# Mutating a nanobody against peptidyl-tRNA hydrolase

The target is a vertebrate peptidyl-tRNA hydrolase, possibly a single domain of it. The binding site combines a largely hydrophobic helical face with an exposed strand and nearby loops.

Target sequence: LDSQHSQDVNPVFLQQLRELDIPEEAAKQALLHTRNVSAEEAAMYYFNKLENEEEGDDDLMFKMVFVVNMDLAMGVGKVSLVVWMCSVFMYMIHLEETAWTFDTRAKKVVVQGTNVAHLLELQALAMSLSLPTYLVQDAGLTQVEAGSRTVLAIMGEEEIVNNVTGSLKLL

Starting nanobody: QLQLVESGGGLVQAGGSLRLSCTASGSSDSMGWFRQGPGKEREFVASIITRSGNTYYVDSVKGRFTISRDNAKNTLYLQMNSLKSEDTAVYYCAAYTVRGHTMDLHWGKGTRVTVSS

In silico complex, binder last:
Amino acid sequence: LDSQHSQDVNPVFLQQLRELDIPEEAAKQALLHTRNVSAEEAAMYYFNKLENEEEGDDDLMFKMVFVVNMDLAMGVGKVSLVVWMCSVFMYMIHLEETAWTFDTRAKKVVVQGTNVAHLLELQALAMSLSLPTYLVQDAGLTQVEAGSRTVLAIMGEEEIVNNVTGSLKLL
Amino acid sequence: QLQLVESGGGLVQAGGSLRLSCTASGSSDSMGWFRQGPGKEREFVASIITRSGNTYYVDSVKGRFTISRDNAKNTLYLQMNSLKSEDTAVYYCAAYTVRGHTMDLHWGKGTRVTVSS
């Protein structure tokens, strides 16, 4: 009943933000986010958020993780190529309207997976969390056998993706 | 299974043009062009989604390269204009087919483009 913090903004700070041409609703949100410490802090929050108008709120970072099948002993160049191709496809299939923006803002991380069984276990977990995920099979290059399952791609909100892959060693 | 055959590479002077072709033995969900320059890693150039026709380009080729597809012939094209020496590379055709939660990656053998000054 009395825990309604959203209506408890400092009116002096609010007026100072309104004098800076910050819209009233945005000023209230900035004050609440910065805990009514000062108009300056709220204004800095608002202007920093405005400057980063790309949909990249830090709390909502999207992340792509690529789990490499280390059993295949692929060279660095092959791994990089597979990872890049997966990232392009996932953008175009799942985030088509924002594909180029996602490339500039989304974190891309490459981690070590032990073998195919490990990748399949991780994929099942990602699917249980409703994360987009694809297991890449190589059908055309001679460096690995046809049908080799090379890389598992998982994407989604960073905190959720970290639940699946956060303990894996970086490549 | 899915086979990709590139053609159209060659030697061209800076500022010139080339058109690359890639004929596929069947359909795919997306096709694209990648390239590998001397001493460099293979990089993405351009792609097209088969169903929507939507295209995407790496920034360094925007306005100079155009990707297109002839659906009836299963043939992918890359029109390269205003070529620069940095465009020298082996160009690879690639295709992805998606089956549930599996992506099948198919490659061509590549066609060489050399841009001389």

All structures and outcomes here are computed, not measured: each effect comes from comparing predicted interfaces. Numbering is sequential along each chain, rather than by an antibody scheme. Each step mutates the parent sequence, the best nanobody so far, and is compared with it.

## Step 1: Asn54 to Ser, Thr102 to Ile

Q: Asn54 hydrogen-bonds to target Glu96, and Thr102 rests on target Gln137. What do serine and isoleucine do in their places?

A: Predicted affinity is essentially unchanged, so the parent stays. Ser54 loses the hydrogen bond, while Ile102 still meets Gln137. Binder Tyr96 also loses its bond to the backbone of target Cys86.

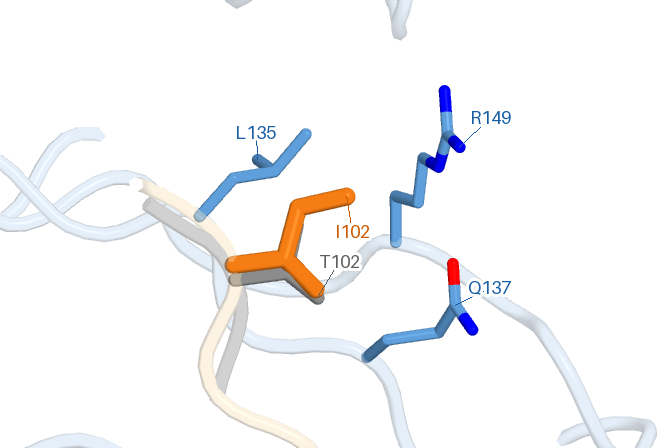
Thr102 to Ile, with the old side chain gray, the new one orange, and target Leu135, Gln137 and Arg149 blue. Only one of the repeated predictions is pictured each time, with dashes for its possible hydrogen bonds; the text counts only contacts that most of the models share.

## Step 2: Leu105 to Val, His106 to Ile

Q: Leu105 touches target Met85 and pairs its backbone with target Gln137 and Ala139, while His106 grazes Ala139. How do valine and isoleucine fare?

A: The calculation is indifferent, and neither is kept. Val105 preserves those contacts, and Ile106 settles against Ala139. Binder Tyr96 again loses its hydrogen bond.

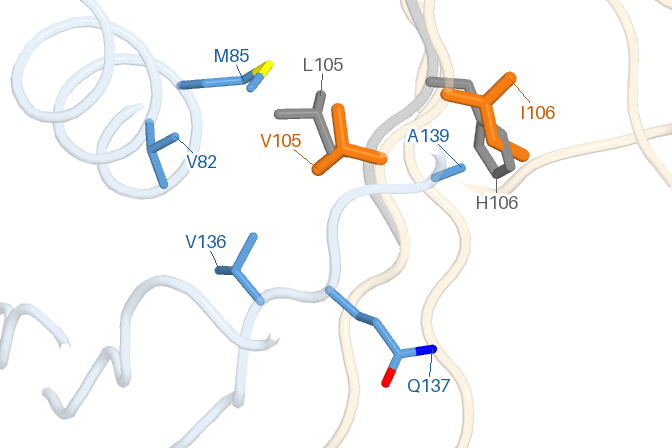
Leu105 to Val and His106 to Ile, with target Met85, Gln137 and Ala139.

## Step 3: His101 to Met, Leu105 to Asn

Q: His101 touches target Met127 and hydrogen-bonds to target Gln123, Thr133 and Leu135. Leu105 lies between the target strand and Met85. What follows from methionine at 101 and asparagine at 105?

A: The pair gives a predicted loss and is dropped. No reliable pose emerges, so contacts cannot explain it. Polar asparagine may suit the hydrophobic surroundings poorly, but either mutation could be responsible.

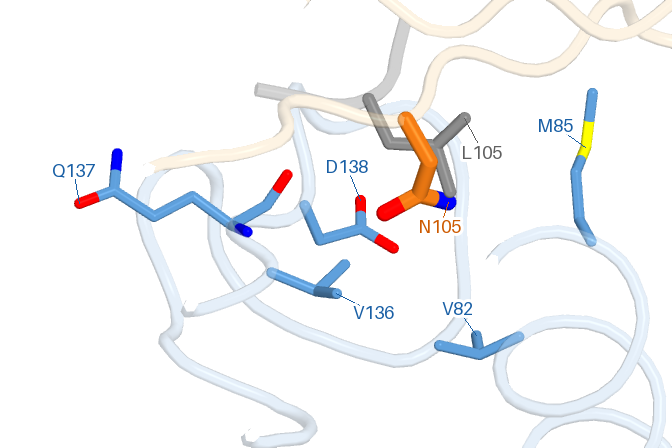
Leu105 to Asn, with target Met85, Val136 and Gln137.

## Step 4: Ser47 to Gly, Ile49 to Leu

Q: Ser47 brushes target Val88, and Ile49 leans on target Met92. What if they become glycine and leucine?

A: Predicted binding holds level, and the parent stands. Gly47 lies near Met92, while Leu49 meets both Met92 and target Glu96. Contacts gained and lost elsewhere may offset each other.

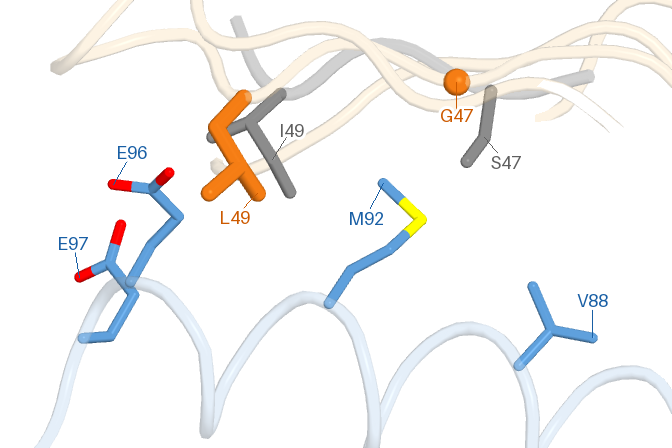
Ile49 to Leu and Ser47 to Gly, with target Val88, Met92 and Glu96.

## Step 5: Tyr96 to Glu, Gly100 to Asp

Q: Binder Tyr96 lies against target Met85, Cys86 and Phe89, bonding to the Cys86 backbone. Gly100 skims target Tyr134. How are acidic replacements received?

A: There is no clear predicted change, and neither is adopted. The pose shifts, with binder Glu96 retaining only Phe89 and Asp100 finding no lasting partner. The tyrosine appears dispensable.

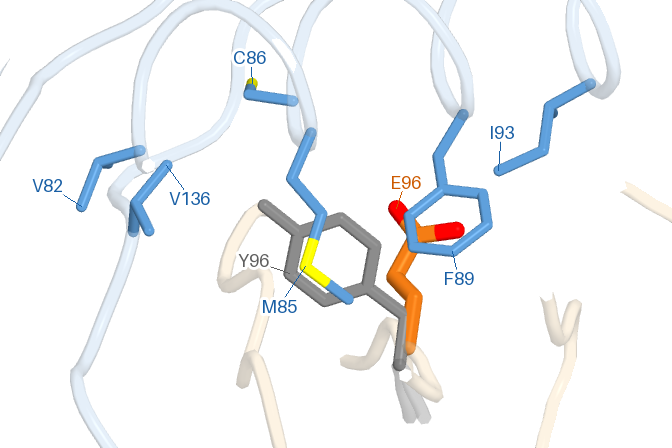
Tyr96 to Glu, with target Met85, Cys86 and Phe89.

## Step 6: Leu105 to Val

Q: Leu105 touches target Met85 and bonds to the target strand. What does valine do on its own?

A: Predicted affinity stays about the same, so leucine remains. Val105 loses Met85 this time, and binder Tyr96 leaves target Cys86. The backbone bonds to target Gln137 and Ala139 survive, which may explain the tolerance.

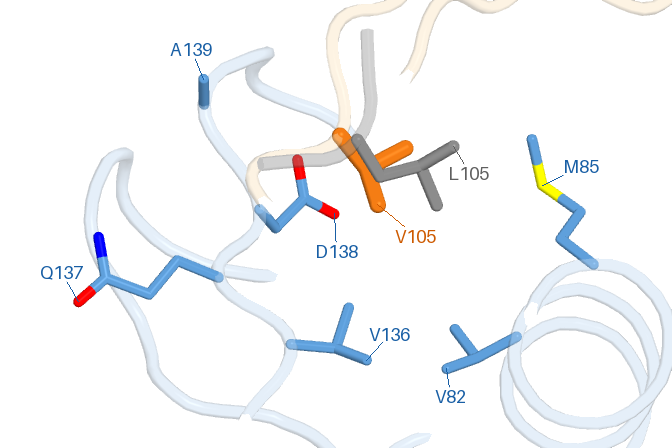
Leu105 to Val, with target Met85, Gln137 and Ala139.

## Step 7: Ser47 to Gly, Tyr96 to Leu

Q: Ser47 sits at the edge of target Val88, while Tyr96 spans target Met85, Cys86 and Phe89. What comes of glycine and leucine here?

A: This is a better predicted binder, and it becomes the parent sequence. Gly47 grazes target Met92, and Leu96 keeps only Phe89, so the contacts do not explain the gain. Smaller side chains may ease the fit against the helix, but neither mutation is tested alone.

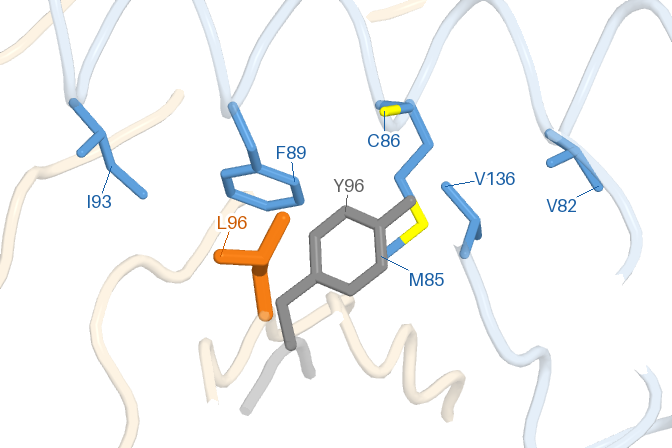
Tyr96 to Leu, with target Met85, Cys86 and Phe89.

## Step 8: Met31 to Lys, Thr102 to Ile

Q: Met31 only just reaches target Phe89, and Thr102 contacts target Gln137. What happens with lysine and isoleucine?

A: The predicted effect is neutral, and the parent is retained. Lys31 has no stable target contact, and Ile102 stays on Gln137. Both side chains seem peripheral.

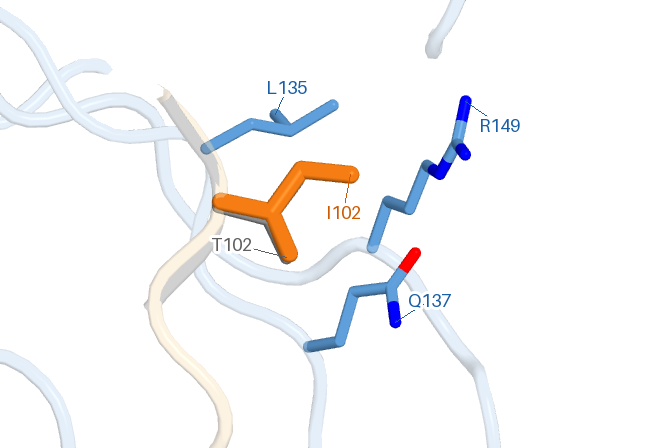
Thr102 to Ile, with target Leu135, Gln137 and Arg149.

## Step 9: Asp104 to Asn

Q: Asp104 hydrogen-bonds to target Gln137. What is the effect of uncharged asparagine?

A: Predicted affinity hardly moves, so aspartate stays. Asn104 also bonds to Gln137, suggesting that this contact needs no charge.

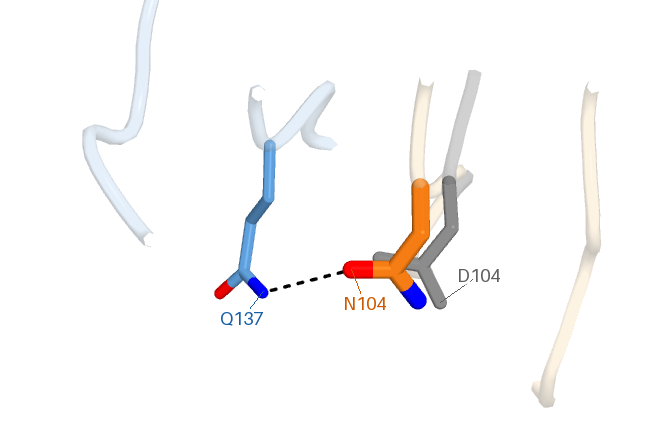
Asp104 to Asn, with target Gln137.

## Step 10: Val98 to Pro, His101 to Phe

Q: Val98 rests on target Tyr134, and the His101 side chain bonds to the backbone of target Thr133. How do proline and phenylalanine compare?

A: Predicted affinity decreases, and both are discarded. Pro98 meets target Phe89 instead of Tyr134. Phe101 keeps the other histidine contacts, but its ring cannot bond to Thr133, and binder Asp104 loses its bond to target Gln137. Lost hydrogen bonds or a stiffer loop could be the cause.

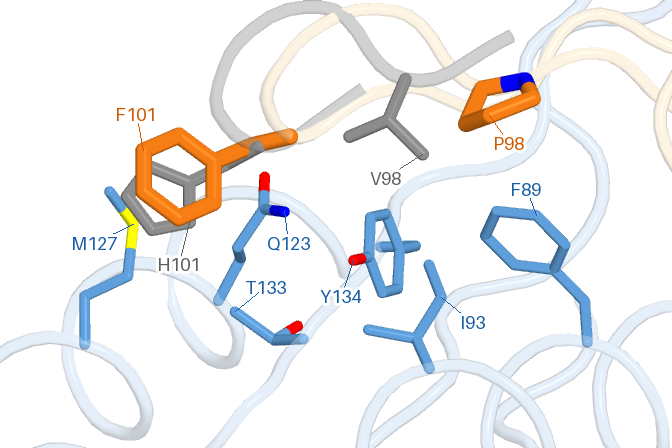
His101 to Phe and Val98 to Pro, with target Phe89, Thr133 and Tyr134.

## Step 11: His101 to Asn

Q: His101 engages target Gln123, Met127, Thr133 and Leu135. What does asparagine do there?

A: The calculation finds little difference, and histidine is kept. Asn101 reproduces all these contacts, probably because its amide, like histidine, can donate a hydrogen bond to Thr133.

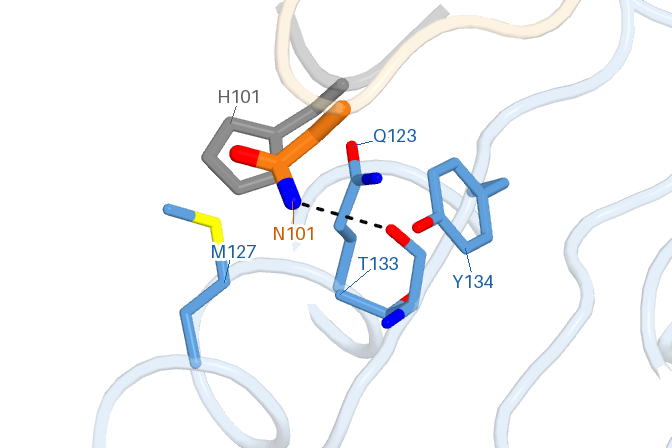
His101 to Asn, with target Gln123, Met127 and Thr133.

## Step 12: Ile49 to Tyr, Leu105 to Trp

Q: In this parent, Ile49 touches target Met92 and Ile93, and Leu105 touches target Met85 and Val136. What do large aromatic replacements bring?

A: The result is a poorer predicted binder and is set aside. Tyr49 adds contact with target Glu96 and a hydrogen bond to target Glu97. Trp105 keeps the backbone pairing but trades Val136 for target Phe89. Either ring may crowd the interface despite the added contacts.

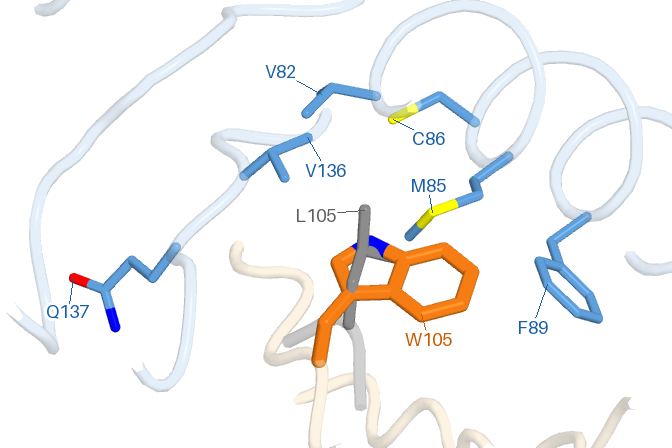
Leu105 to Trp, with target Met85, Phe89 and Val136.

## Step 13: Gly47 to Ser, Leu96 to Arg

Q: Gly47 lightly touches target Met92, and Leu96 sits against target Phe89. What if serine returns at 47 and arginine enters at 96?

A: The calculation strongly disfavors the pair, so the parent stays. With no dependable pose, the reason is uncertain. A long, positive side chain may fit this hydrophobic face badly, though negative glutamate is tolerated in step 5 and serine may contribute.

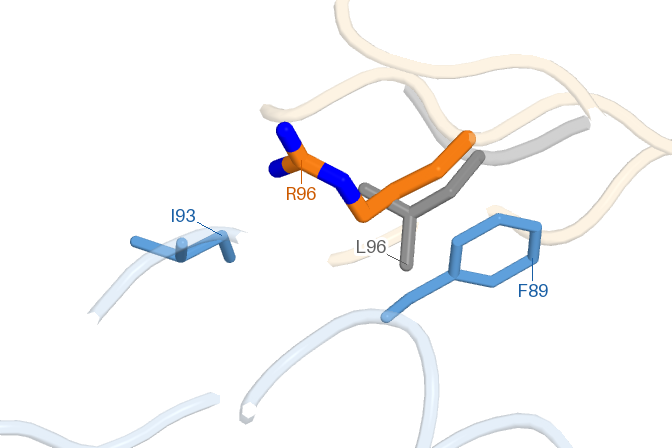
Leu96 to Arg, with target Phe89 and Ile93.

## Step 14: Met31 to Tyr, Ala94 to Val

Q: Met31 and Ala94 both graze target Phe89, and Ala94 also skims target Met85. How do the bulkier tyrosine and valine fare?

A: Predicted binding is much the same, and neither carries forward. Neither holds a target contact, which may be why their size matters little. Elsewhere, binder Trp107 picks up target Thr142.

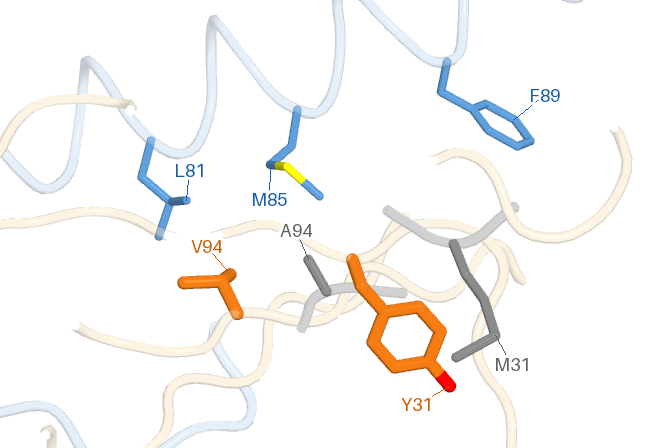
Ala94 to Val and Met31 to Tyr, with target Leu81, Met85 and Phe89.

## Step 15: Tyr56 to Phe

Q: Tyr56 lies against target Met92. What happens when its hydroxyl is removed?

A: There is a large predicted gain, and this becomes the parent sequence. The nanobody repositions, placing Phe56 against target Ser87 and Tyr91. Binder Ser30 now hydrogen-bonds to target Trp84, and the backbone of binder Phe44 to target Ser80. Binder Phe34, Ile49 and Leu96 release target Met85, Met92 and Phe89, respectively. Plausibly, the ring can take this position because it has no hydroxyl to bury.

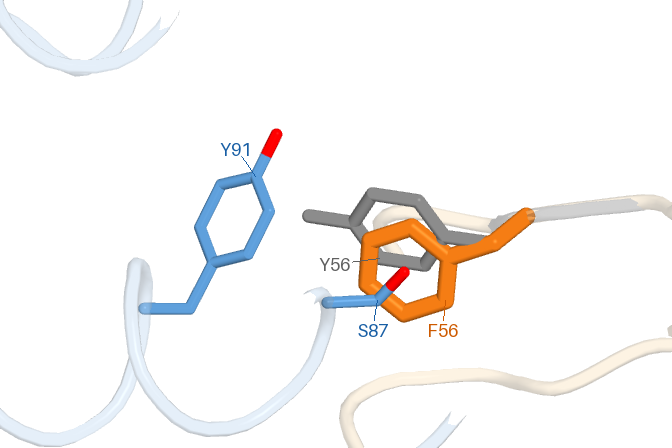
Tyr56 to Phe, with the old binder overlaid on the new pose beside target Ser87 and Tyr91.

## Step 16: Ala95 to Ser

Q: Ala95 makes only glancing contact with target Trp84. What happens when a hydroxyl is added?

A: Predicted affinity decreases sharply, so alanine stays. Ser95 has no persistent target contact, and the pose shifts. The bonds to target Trp84 and Ser80 vanish, while older contacts with target Met85, Phe89 and Met92 return. The effect seems indirect, perhaps through the nanobody's own packing.

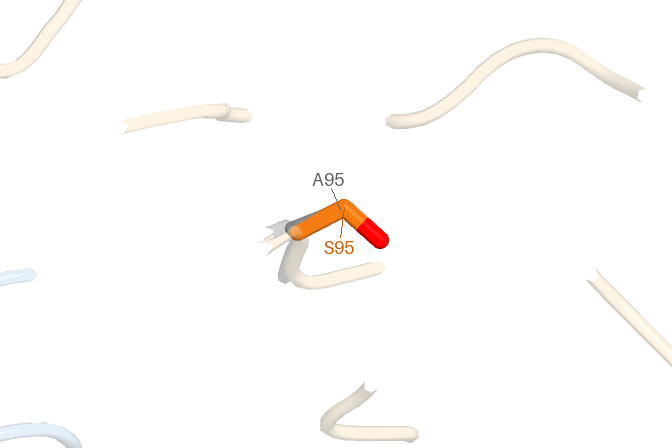
Ala95 to Ser, with the old binder overlaid on the new pose and no target residue near enough to draw.

## Step 17: Ser30 to Phe

Q: Ser30 hydrogen-bonds to target Trp84 and nestles against it and target Val88. What does phenylalanine do here?

A: It brings a predicted loss and is not kept. The pose moves, Phe30 meets target Met85 instead, and binder Phe44 loses target Ser80 and Val83. The ring lacks serine's hydroxyl and is probably too large for its place.

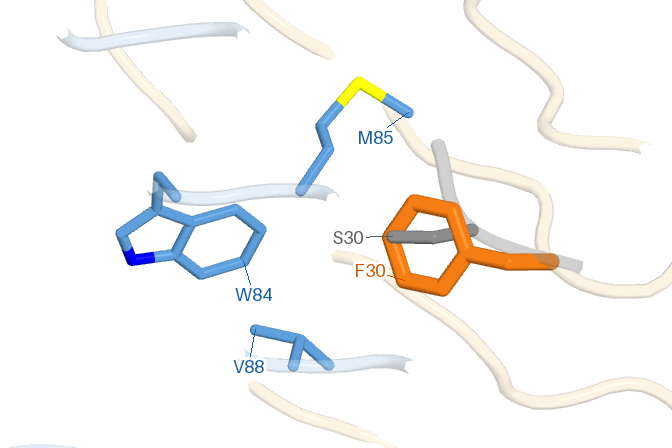
Ser30 to Phe, with target Trp84, Met85 and Val88.

## The resulting design

The best design comes from step 15 and carries Ser47 to Gly, Tyr56 to Phe and Tyr96 to Leu. It is a far better predicted binder than the start, with an interface modelled at moderate confidence.

Final nanobody: QLQLVESGGGLVQAGGSLRLSCTASGSSDSMGWFRQGPGKEREFVAGIITRSGNTFYVDSVKGRFTISRDNAKNTLYLQMNSLKSEDTAVYYCAALTVRGHTMDLHWGKGTRVTVSS

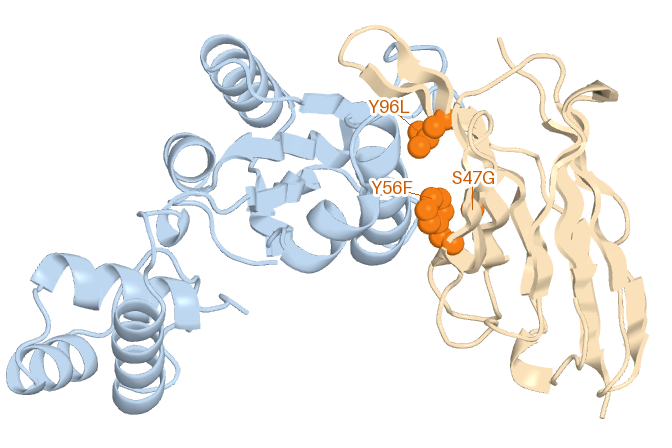
The final complex, with the target pale blue, the binder pale orange and side chains that differ from the start as orange spheres.

## What this target wants from a binder

On the helical face, the predictions favor hydrophobic side chains. Binder Phe56, the clearest single gain, lies against target Ser87 and Tyr91, with binder Ile49 on target Val88 and Tyr91. Binder Phe34, Phe44, Ala94 and Leu96 gather around target Trp84, although Leu96 is favored only as tested, together with Gly47. Small residues at binder positions 30 and 95, serine and alanine respectively, appear to support this pose.

Along the strand, the favored designs pair the backbones of binder residues 101, 103 and 105 with target Leu135, Gln137 and Ala139. Position 101 accepts a hydrogen-bond donor, histidine or asparagine. Met103 supplies hydrophobic packing, and position 105 accepts leucine or valine. These tolerances come from steps before the change of pose in step 15.

The predictions disfavor bulk at binder position 30 and serine at 95, and they prefer a ring without a hydroxyl at 56. They also disfavor pairs containing Arg96, Pro98 with Phe101, Met101 with Asn105, or Tyr49 with Trp105, though no single member can be blamed. Extra contacts alone do not ensure a predicted gain, while a single hydroxyl can rearrange the modelled interface.